Engineer: The target is an acyl carrier protein from Streptomyces.

Target sequence: MSNAQVTGLEQQIQAVLVSAIADDLEVDPQTIDQDARFTDLGLDSAGLIAVSAQVSEELGHEVGTEEFFEHVSVTELARHLAGRTP

Starting antibody Fv, numbered sequentially along each chain: VH: QVQLQQSGPELVRPGVSVKISCKGSGYSFAYLYMHWVKQSHAESLEWIGVILPGNGETNYNQKFKDKATMTVDISSSTAYLELARLTSEDSAIYYCARLALLTQAFGYWGQGTLVTVSS VL: DIVMTQTPKFLLVSAGDKVTITCKASQSISNELTWYQQKPGQSPKLLIYYASNRHTGVPDRFTGSGYGTDFTFTISTVQAEDLAVYFCQQFYSSTWTFGGGTKVEIK

Co-folded model of the target and the binder:
Amino acid sequence: MSNAQVTGLEQQIQAVLVSAIADDLEVDPQTIDQDARFTDLGLDSAGLIAVSAQVSEELGHEVGTEEFFEHVSVTELARHLAGRTP
Amino acid sequence: QVQLQQSGPELVRPGVSVKISCKGSGYSFAYLYMHWVKQSHAESLEWIGVILPGNGETNYNQKFKDKATMTVDISSSTAYLELARLTSEDSAIYYCARLALLTQAFGYWGQGTLVTVSS
Amino acid sequence: DIVMTQTPKFLLVSAGDKVTITCKASQSISNELTWYQQKPGQSPKLLIYYASNRHTGVPDRFTGSGYGTDFTFTISTVQAEDLAVYFCQQFYSSTWTFGGGTKVEIK
């Protein structure tokens, strides 16, 4: 049967993104639809800047606001970031 | 903000066990790996191992497999390191640490817990 | 285990000097090498990741280079606050290992 959930790099990035978004929106992280577009989650321009800054710090790598427009959901952005090497 | 807060110093006699703690806050504790590192002196760092809090999965440095036990309590967002059958060789500062994720490097460290084993 | 041989063990320098520290791996580790700084009484601090990338907020005077087995860390113009022990660390293998450290003192 399935093993206990193994948290790979992509899933860890998802958790970072969800936590940052939930903090900005002041909602429960479990309510964040990871497949919804960021704009559909209710992030405005100021929120996106704040989330980008928090995520960049926690990941140790710059994730500019432009990446949120290129990869428009938590799922898509996390996959992109997990596939990126320096 | 990510913060790792460790328990206070321990002064213990040889032969007993000690259990130290590391409380992680400001992030998704269950989903991010927690590491432990031993510093025996200013120029000696050793990786003890890693635990994934969400499922308790561990990977130990073989050197520490019979010495150290890593556990977690999800409800309190706290990781534990238990050191068994202490000797003077175990006297050290013990750190918990978490990756700054995309760097694959320890961007976050606890303040350290001094363990002193005296006879 | 991958052995990380770090040299020199000790440097006594003047403010403004260039500091060079070498870390050699017992087998190729690609670019999977990290540099840390530990000031007296503090926890280690991440400086350089993946051999050559400065962590956020790390001043430009700190640089890293290398690939495979031979890695170099440089402080171009050392300052008084750079008094610390510096460590390399590999994360290539399943058991992560540190170099023996380099203590840098400023006279």

Analyst: All structures and binding changes here are computed predictions, not observations.

Engineer: Take VH His35 to Asn with VH Asn55 to Asp. Neither old residue holds a steady target contact.

Analyst: The pair gives a predicted gain and becomes the template. Asn35 hydrogen-bonds to target Gln5, VH Tyr33 and Leu99 also settle against that glutamine, and Asp55 makes no lasting contact. Pairing two amides plausibly helps, though neither edit is tested alone.

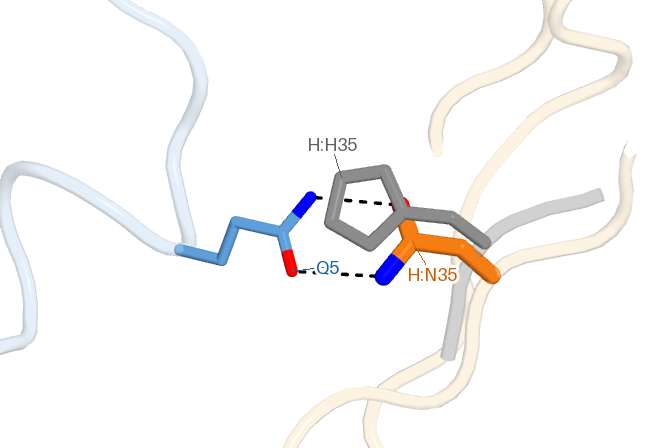
VH His35 to Asn beside target Gln5, with the old side chain gray, the new one orange and the target blue. These views use one predicted model apiece and draw its polar contacts as dashes; only those that persist from model to model count as bonds in the text.

Engineer: What about VH Ser28 to Leu with VH Tyr33 to Asp? The serine grazes target Ala15 and Ser19, while the tyrosine rests on Ala4, Gln5 and Gln12.

Analyst: This variant is expected to be a weaker binder. Leu28 packs against Ala15 and Ser19, but Asp33 only brushes Gln12, and VH Asn35 and Leu99 lose Gln5. Aspartate may be too short to replace the ring.

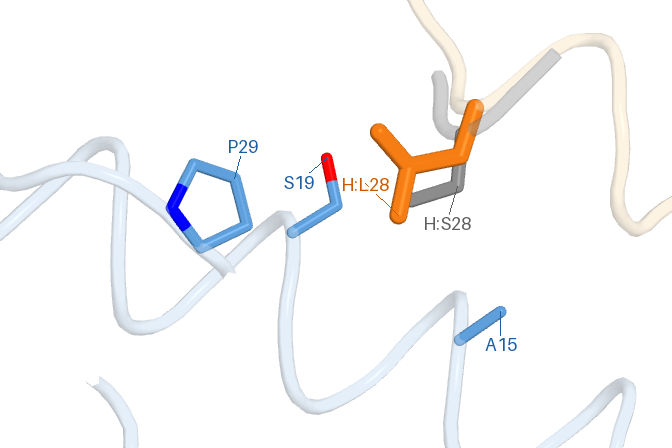
VH Ser28 to Leu, with target Ala15, Ser19 and Pro29.

Engineer: And VH Tyr27 to Asp with VL Thr56 to Ser? The tyrosine skims target Ser19 and Glu58, the threonine Gly60.

Analyst: Predicted binding is about level, so the template stays. Asp27 meets target Pro29 but sits near the like-charged Asp23, and Ser56 makes no steady contact. VH Arg98 loses its salt bridge to target Glu58, while VH Tyr108 bonds to that residue's backbone. These shifts may cancel.

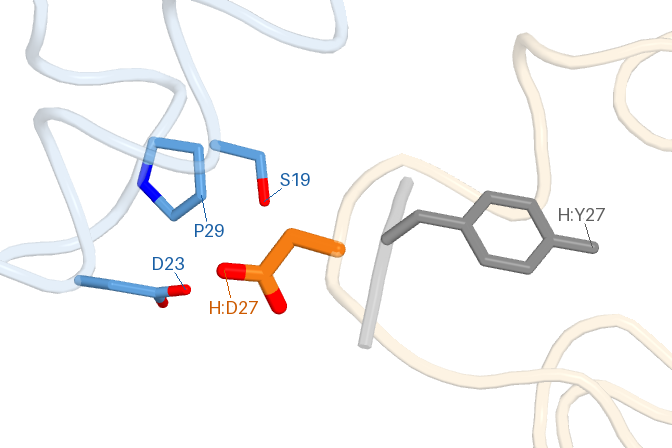
VH Tyr27 to Asp, with the old binder laid onto the new pose, near target Ser19, Asp23 and Pro29.

Engineer: Suppose the only edit is VH Tyr33 to Gln, replacing the ring on target Ala4, Gln5 and Gln12.

Analyst: It underperforms in silico. Gln33 lies along target Gln5, Val6, Thr7 and Gln12 and hydrogen-bonds to the Val6 backbone, while VH Asn35 loses its bond to Gln5. The new contacts apparently fall short of what they replace.

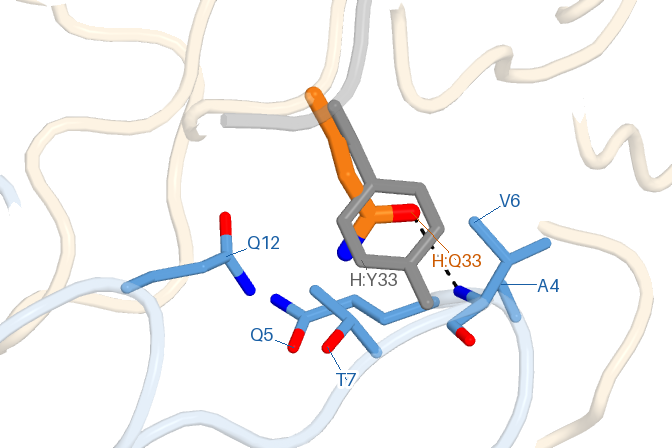
VH Tyr33 to Gln, with target Ala4 through Thr7 and Gln12.

Engineer: How does VH Ala100 to Phe fare? This CDR-H3 alanine only grazes target Glu58, Leu59 and Gly60.

Analyst: It brings a large predicted gain and is carried forward. The ring packs against target Glu57, Glu58 and Gly60 at a helix end. It probably covers surface a methyl cannot reach: glutamates have nonpolar stems, and glycine leaves its backbone accessible.

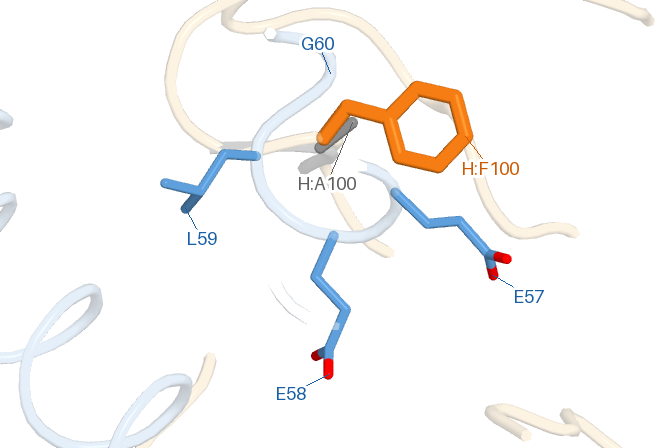
VH Ala100 to Phe, with target Glu57 through Gly60.

Engineer: Now VH Phe100 to Asn with VL Ser94 to Tyr. The phenylalanine covers target Glu57, Glu58 and Gly60, and the serine lightly touches Ser2 and Asn3.

Analyst: The variant is predicted to bind more weakly. Asn100 hydrogen-bonds to the backbone of both glutamates, and Tyr94 leans on target Met1 and Ala4. Polar bonds may be a poor trade for the ring's packing, but either edit could be responsible.

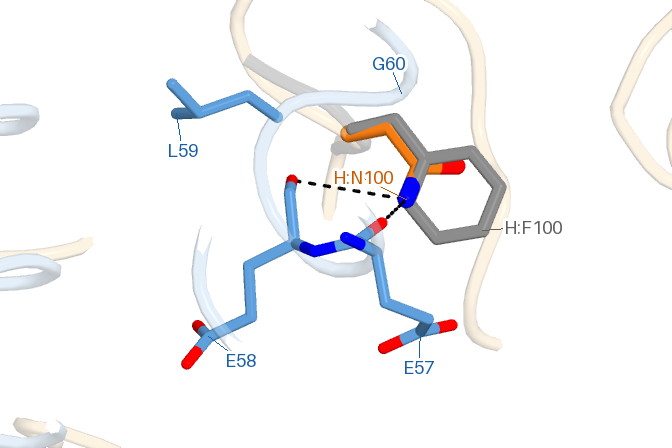
VH Phe100 to Asn, with target Glu57 through Gly60.

Engineer: What does VH Tyr33 to Lys do, where the ring meets target Ala4, Gln5 and Gln12?

Analyst: The result is a predicted loss. Lys33 hydrogen-bonds to the backbone of target Gln5 and Thr7 and keeps contact with Gln12. A flexible, positive side chain seems a poor substitute here despite those bonds.

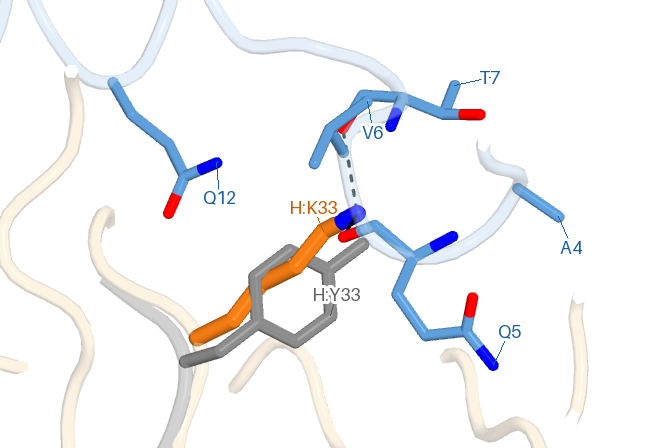
VH Tyr33 to Lys, with target Ala4 through Thr7 and Gln12.

Engineer: Consider VH Arg98 to Leu. The arginine forms a salt bridge with target Glu58.

Analyst: That is expected to be a much weaker binder. Leu98 has no stable contact, and VH Leu32 comes away from target Gln12 and Val16. Since the bridge also vanishes in the Asp27 variant without a net predicted cost, arginine may matter for positioning the loops as well as for its charge.

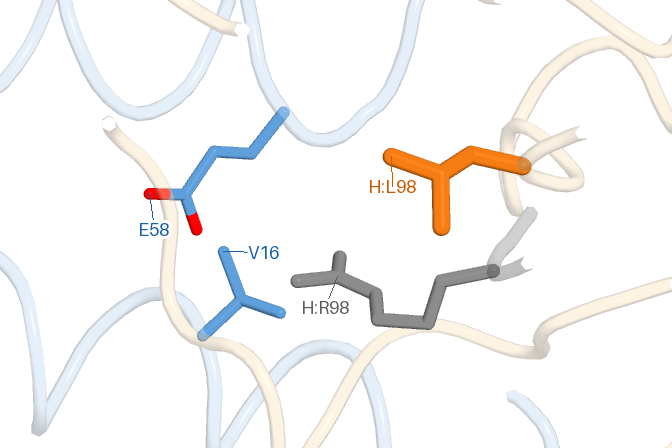
VH Arg98 to Leu, with target Val16 and Glu58.

Engineer: Next, VH Gly26 to Lys with VH Leu101 to Asp. The glycine skims target Ser19 and Asp23. The leucine nestles against Gln12, Ile13 and Leu59, its backbone bonded to Glu58.

Analyst: The predicted loss is large, and no reliable pose emerges, so new contacts cannot be described. Burying a carboxylate against isoleucine and leucine is the likely problem, although Lys26 may contribute.

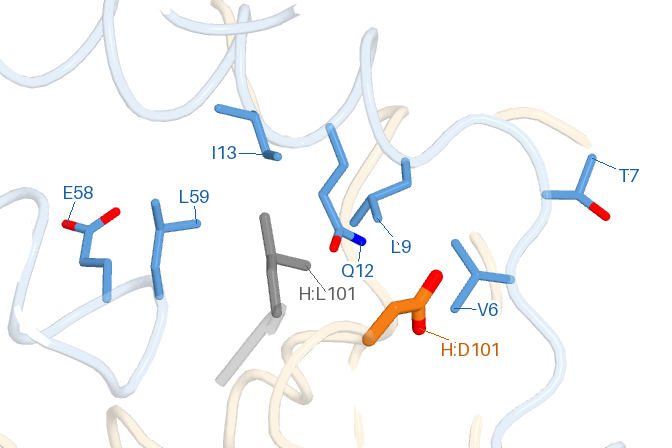
VH Leu101 to Asp, with target residues including Gln12, Ile13, Glu58 and Leu59.

Engineer: How about VH Tyr33 to Glu, again replacing the ring on target Ala4, Gln5 and Gln12?

Analyst: It performs about the same in silico, and tyrosine stays. Glu33 runs along target Gln5, Val6, Thr7 and Gln12, bonding to the Val6 and Thr7 backbone, while VH Asn35 loses Gln5. So a ring is not essential. The contacts resemble glutamine's and don't clearly explain the different outcome.

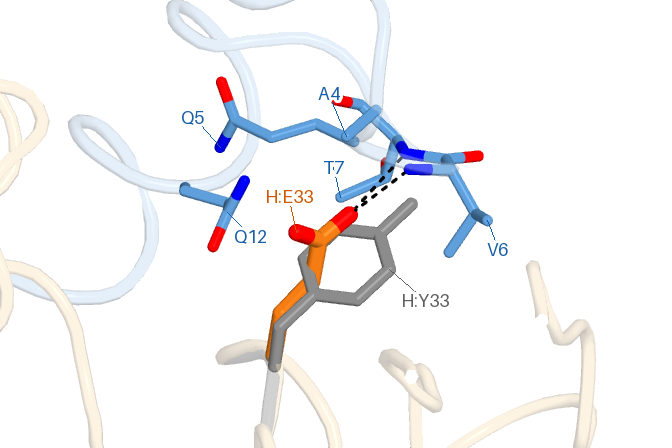
VH Tyr33 to Glu, with target Ala4 through Thr7 and Gln12.

Engineer: Take VH Leu32 to Trp with VL Ser94 to Asn. The leucine sits on target Gln12 and Val16, and the serine brushes Ser2 and Asn3.

Analyst: Together they underperform badly in silico, with no trustworthy placement of the antibody. Tryptophan may be too bulky against this helix, but its effect cannot be separated from that of Asn94.

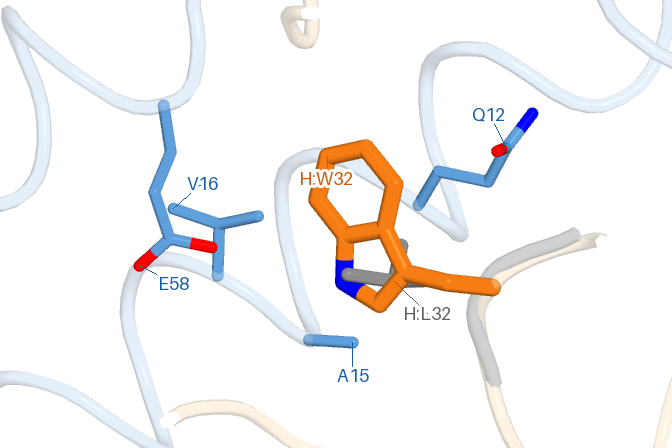
VH Leu32 to Trp, with the variant laid onto the earlier design's pose, near target Gln12, Ala15, Val16 and Glu58.

Engineer: What of VL Tyr50 to Phe with VL Phe91 to Thr? The tyrosine rests on target Pro86, and the phenylalanine grazes Ser2 and Asn3.

Analyst: This variant is predicted to bind more tightly and takes over as the template. Phe50 keeps Pro86, Thr91 has no steady contact, and VL Trp96 gains packing on target Val6. A smaller residue at 91 may let the target's N-terminus settle, though credit belongs to the pair.

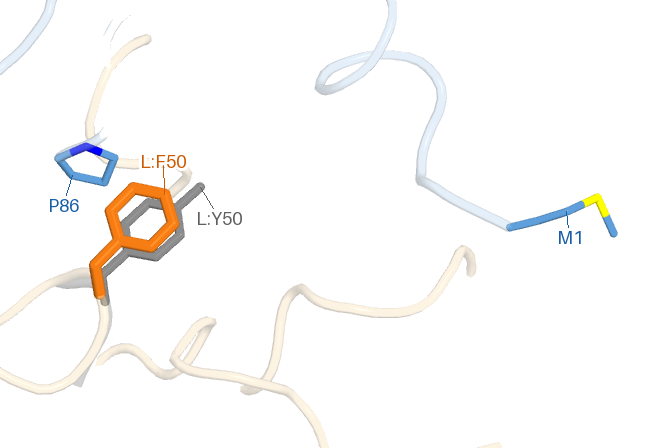
VL Tyr50 to Phe, with target Met1 and Pro86.

Engineer: And VL Ser94 to Arg? The serine's backbone now hydrogen-bonds to target Met1 and Asn3.

Analyst: Expected binding is essentially unchanged, so serine remains. Arg94 keeps both bonds and adds packing on Met1. Bonds made by the backbone probably explain why this swap matters little.

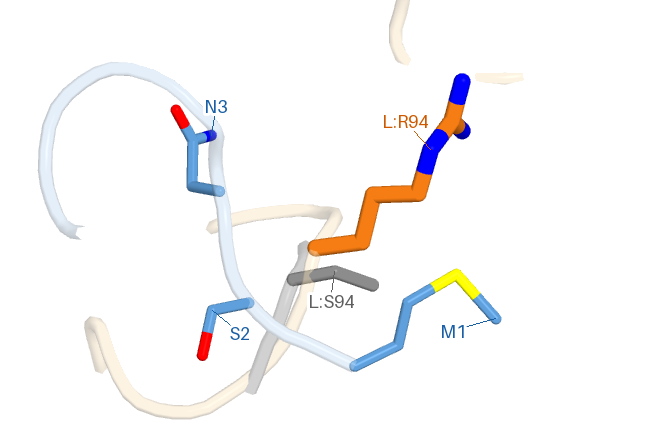
VL Ser94 to Arg, with target Met1, Ser2 and Asn3.

Engineer: Then VH Leu102 to Tyr. The leucine lies against target Leu9, Leu59 and His61, with a backbone bond to Leu59.

Analyst: Tyrosine gives a predicted loss. It keeps those contacts, reaches target Leu81 and Pro86, and hydrogen-bonds to the Leu81 and Arg84 backbone. The contacts don't account for the loss; crowding is one possibility.

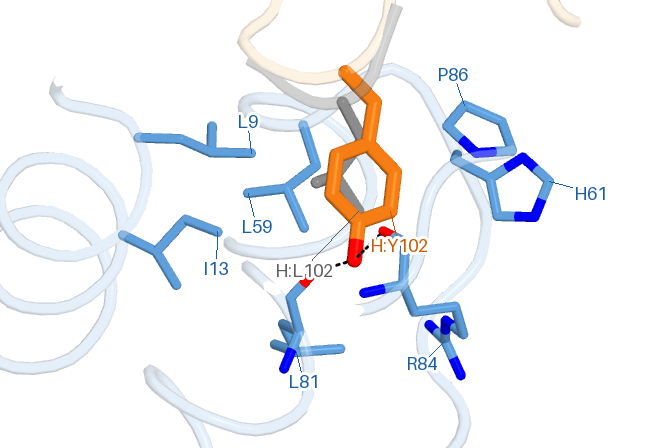
VH Leu102 to Tyr, with target residues including Leu9, Leu59, His61, Leu81, Arg84 and Pro86.

Engineer: What happens with VL Trp96 to Arg? The tryptophan packs against target Asn3, Gln5 and Val6.

Analyst: It is expected to be a weaker binder. Arg96 only skims Asn3 and Gln5 and loses Val6, suggesting that this segment prefers a broad ring to a flexible, charged chain.

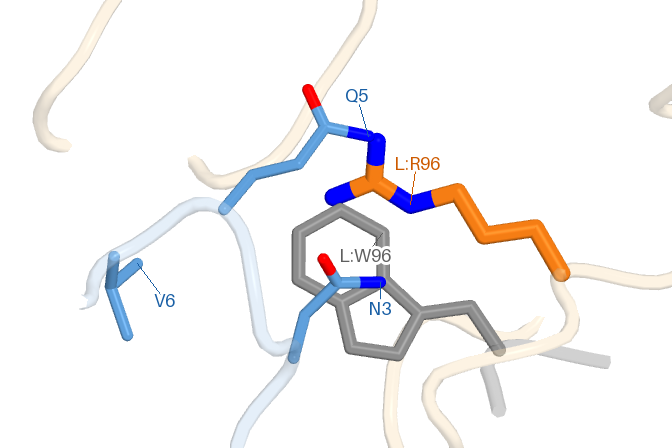
VL Trp96 to Arg, with target Asn3, Gln5 and Val6.

Engineer: Which design comes out best overall?

Analyst: The template with VH Asn35, Asp55 and Phe100 and VL Phe50 and Thr91. It shows a large predicted gain over the start, with a confidently modelled interface.

Final sequence: VH: QVQLQQSGPELVRPGVSVKISCKGSGYSFAYLYMNWVKQSHAESLEWIGVILPGDGETNYNQKFKDKATMTVDISSSTAYLELARLTSEDSAIYYCARLFLLTQAFGYWGQGTLVTVSS VL: DIVMTQTPKFLLVSAGDKVTITCKASQSISNELTWYQQKPGQSPKLLIYFASNRHTGVPDRFTGSGYGTDFTFTISTVQAEDLAVYFCQQTYSSTWTFGGGTKVEIK

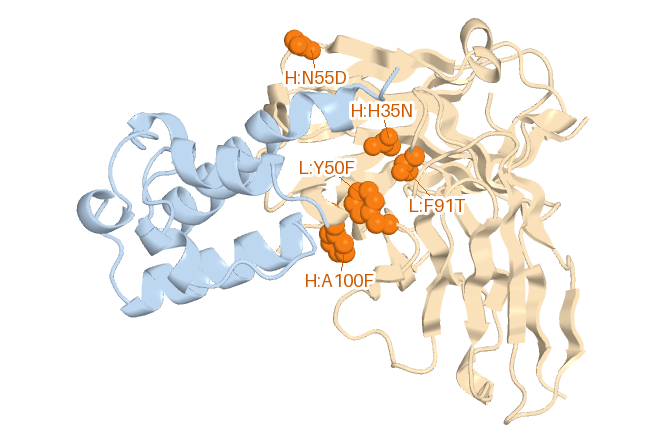
The whole final complex, with the target pale blue, the binder pale orange and side chains that differ from the start as orange spheres.

Engineer: So what does this target want from a binder?

Analyst: The predictions favor a CDR-H3 with arginine at VH 98 facing target Glu58, phenylalanine at VH 100 over Glu57, Glu58 and Gly60, and leucines at VH 101 and 102 against the nonpolar patch of Leu9, Ile13 and Leu59.

Along the target's N-terminal stretch, they favor VL Trp96 and VH Tyr33, with glutamate a comparable option at 33. VH Leu32 rests on target Gln12 and Val16. VH Asn35 at target Gln5 and VL Phe50 at Pro86 belong to favored pairs of edits, while VL 94 accepts serine or arginine.

They disfavor leucine at VH 98, tyrosine at VH 102, glutamine or lysine at VH 33 and arginine at VL 96. On evidence from paired edits only, they also argue against aspartate at VH 33 or 101, asparagine at VH 100 and tryptophan at VH 32. Extra hydrogen bonds alone do not ensure tighter predicted binding.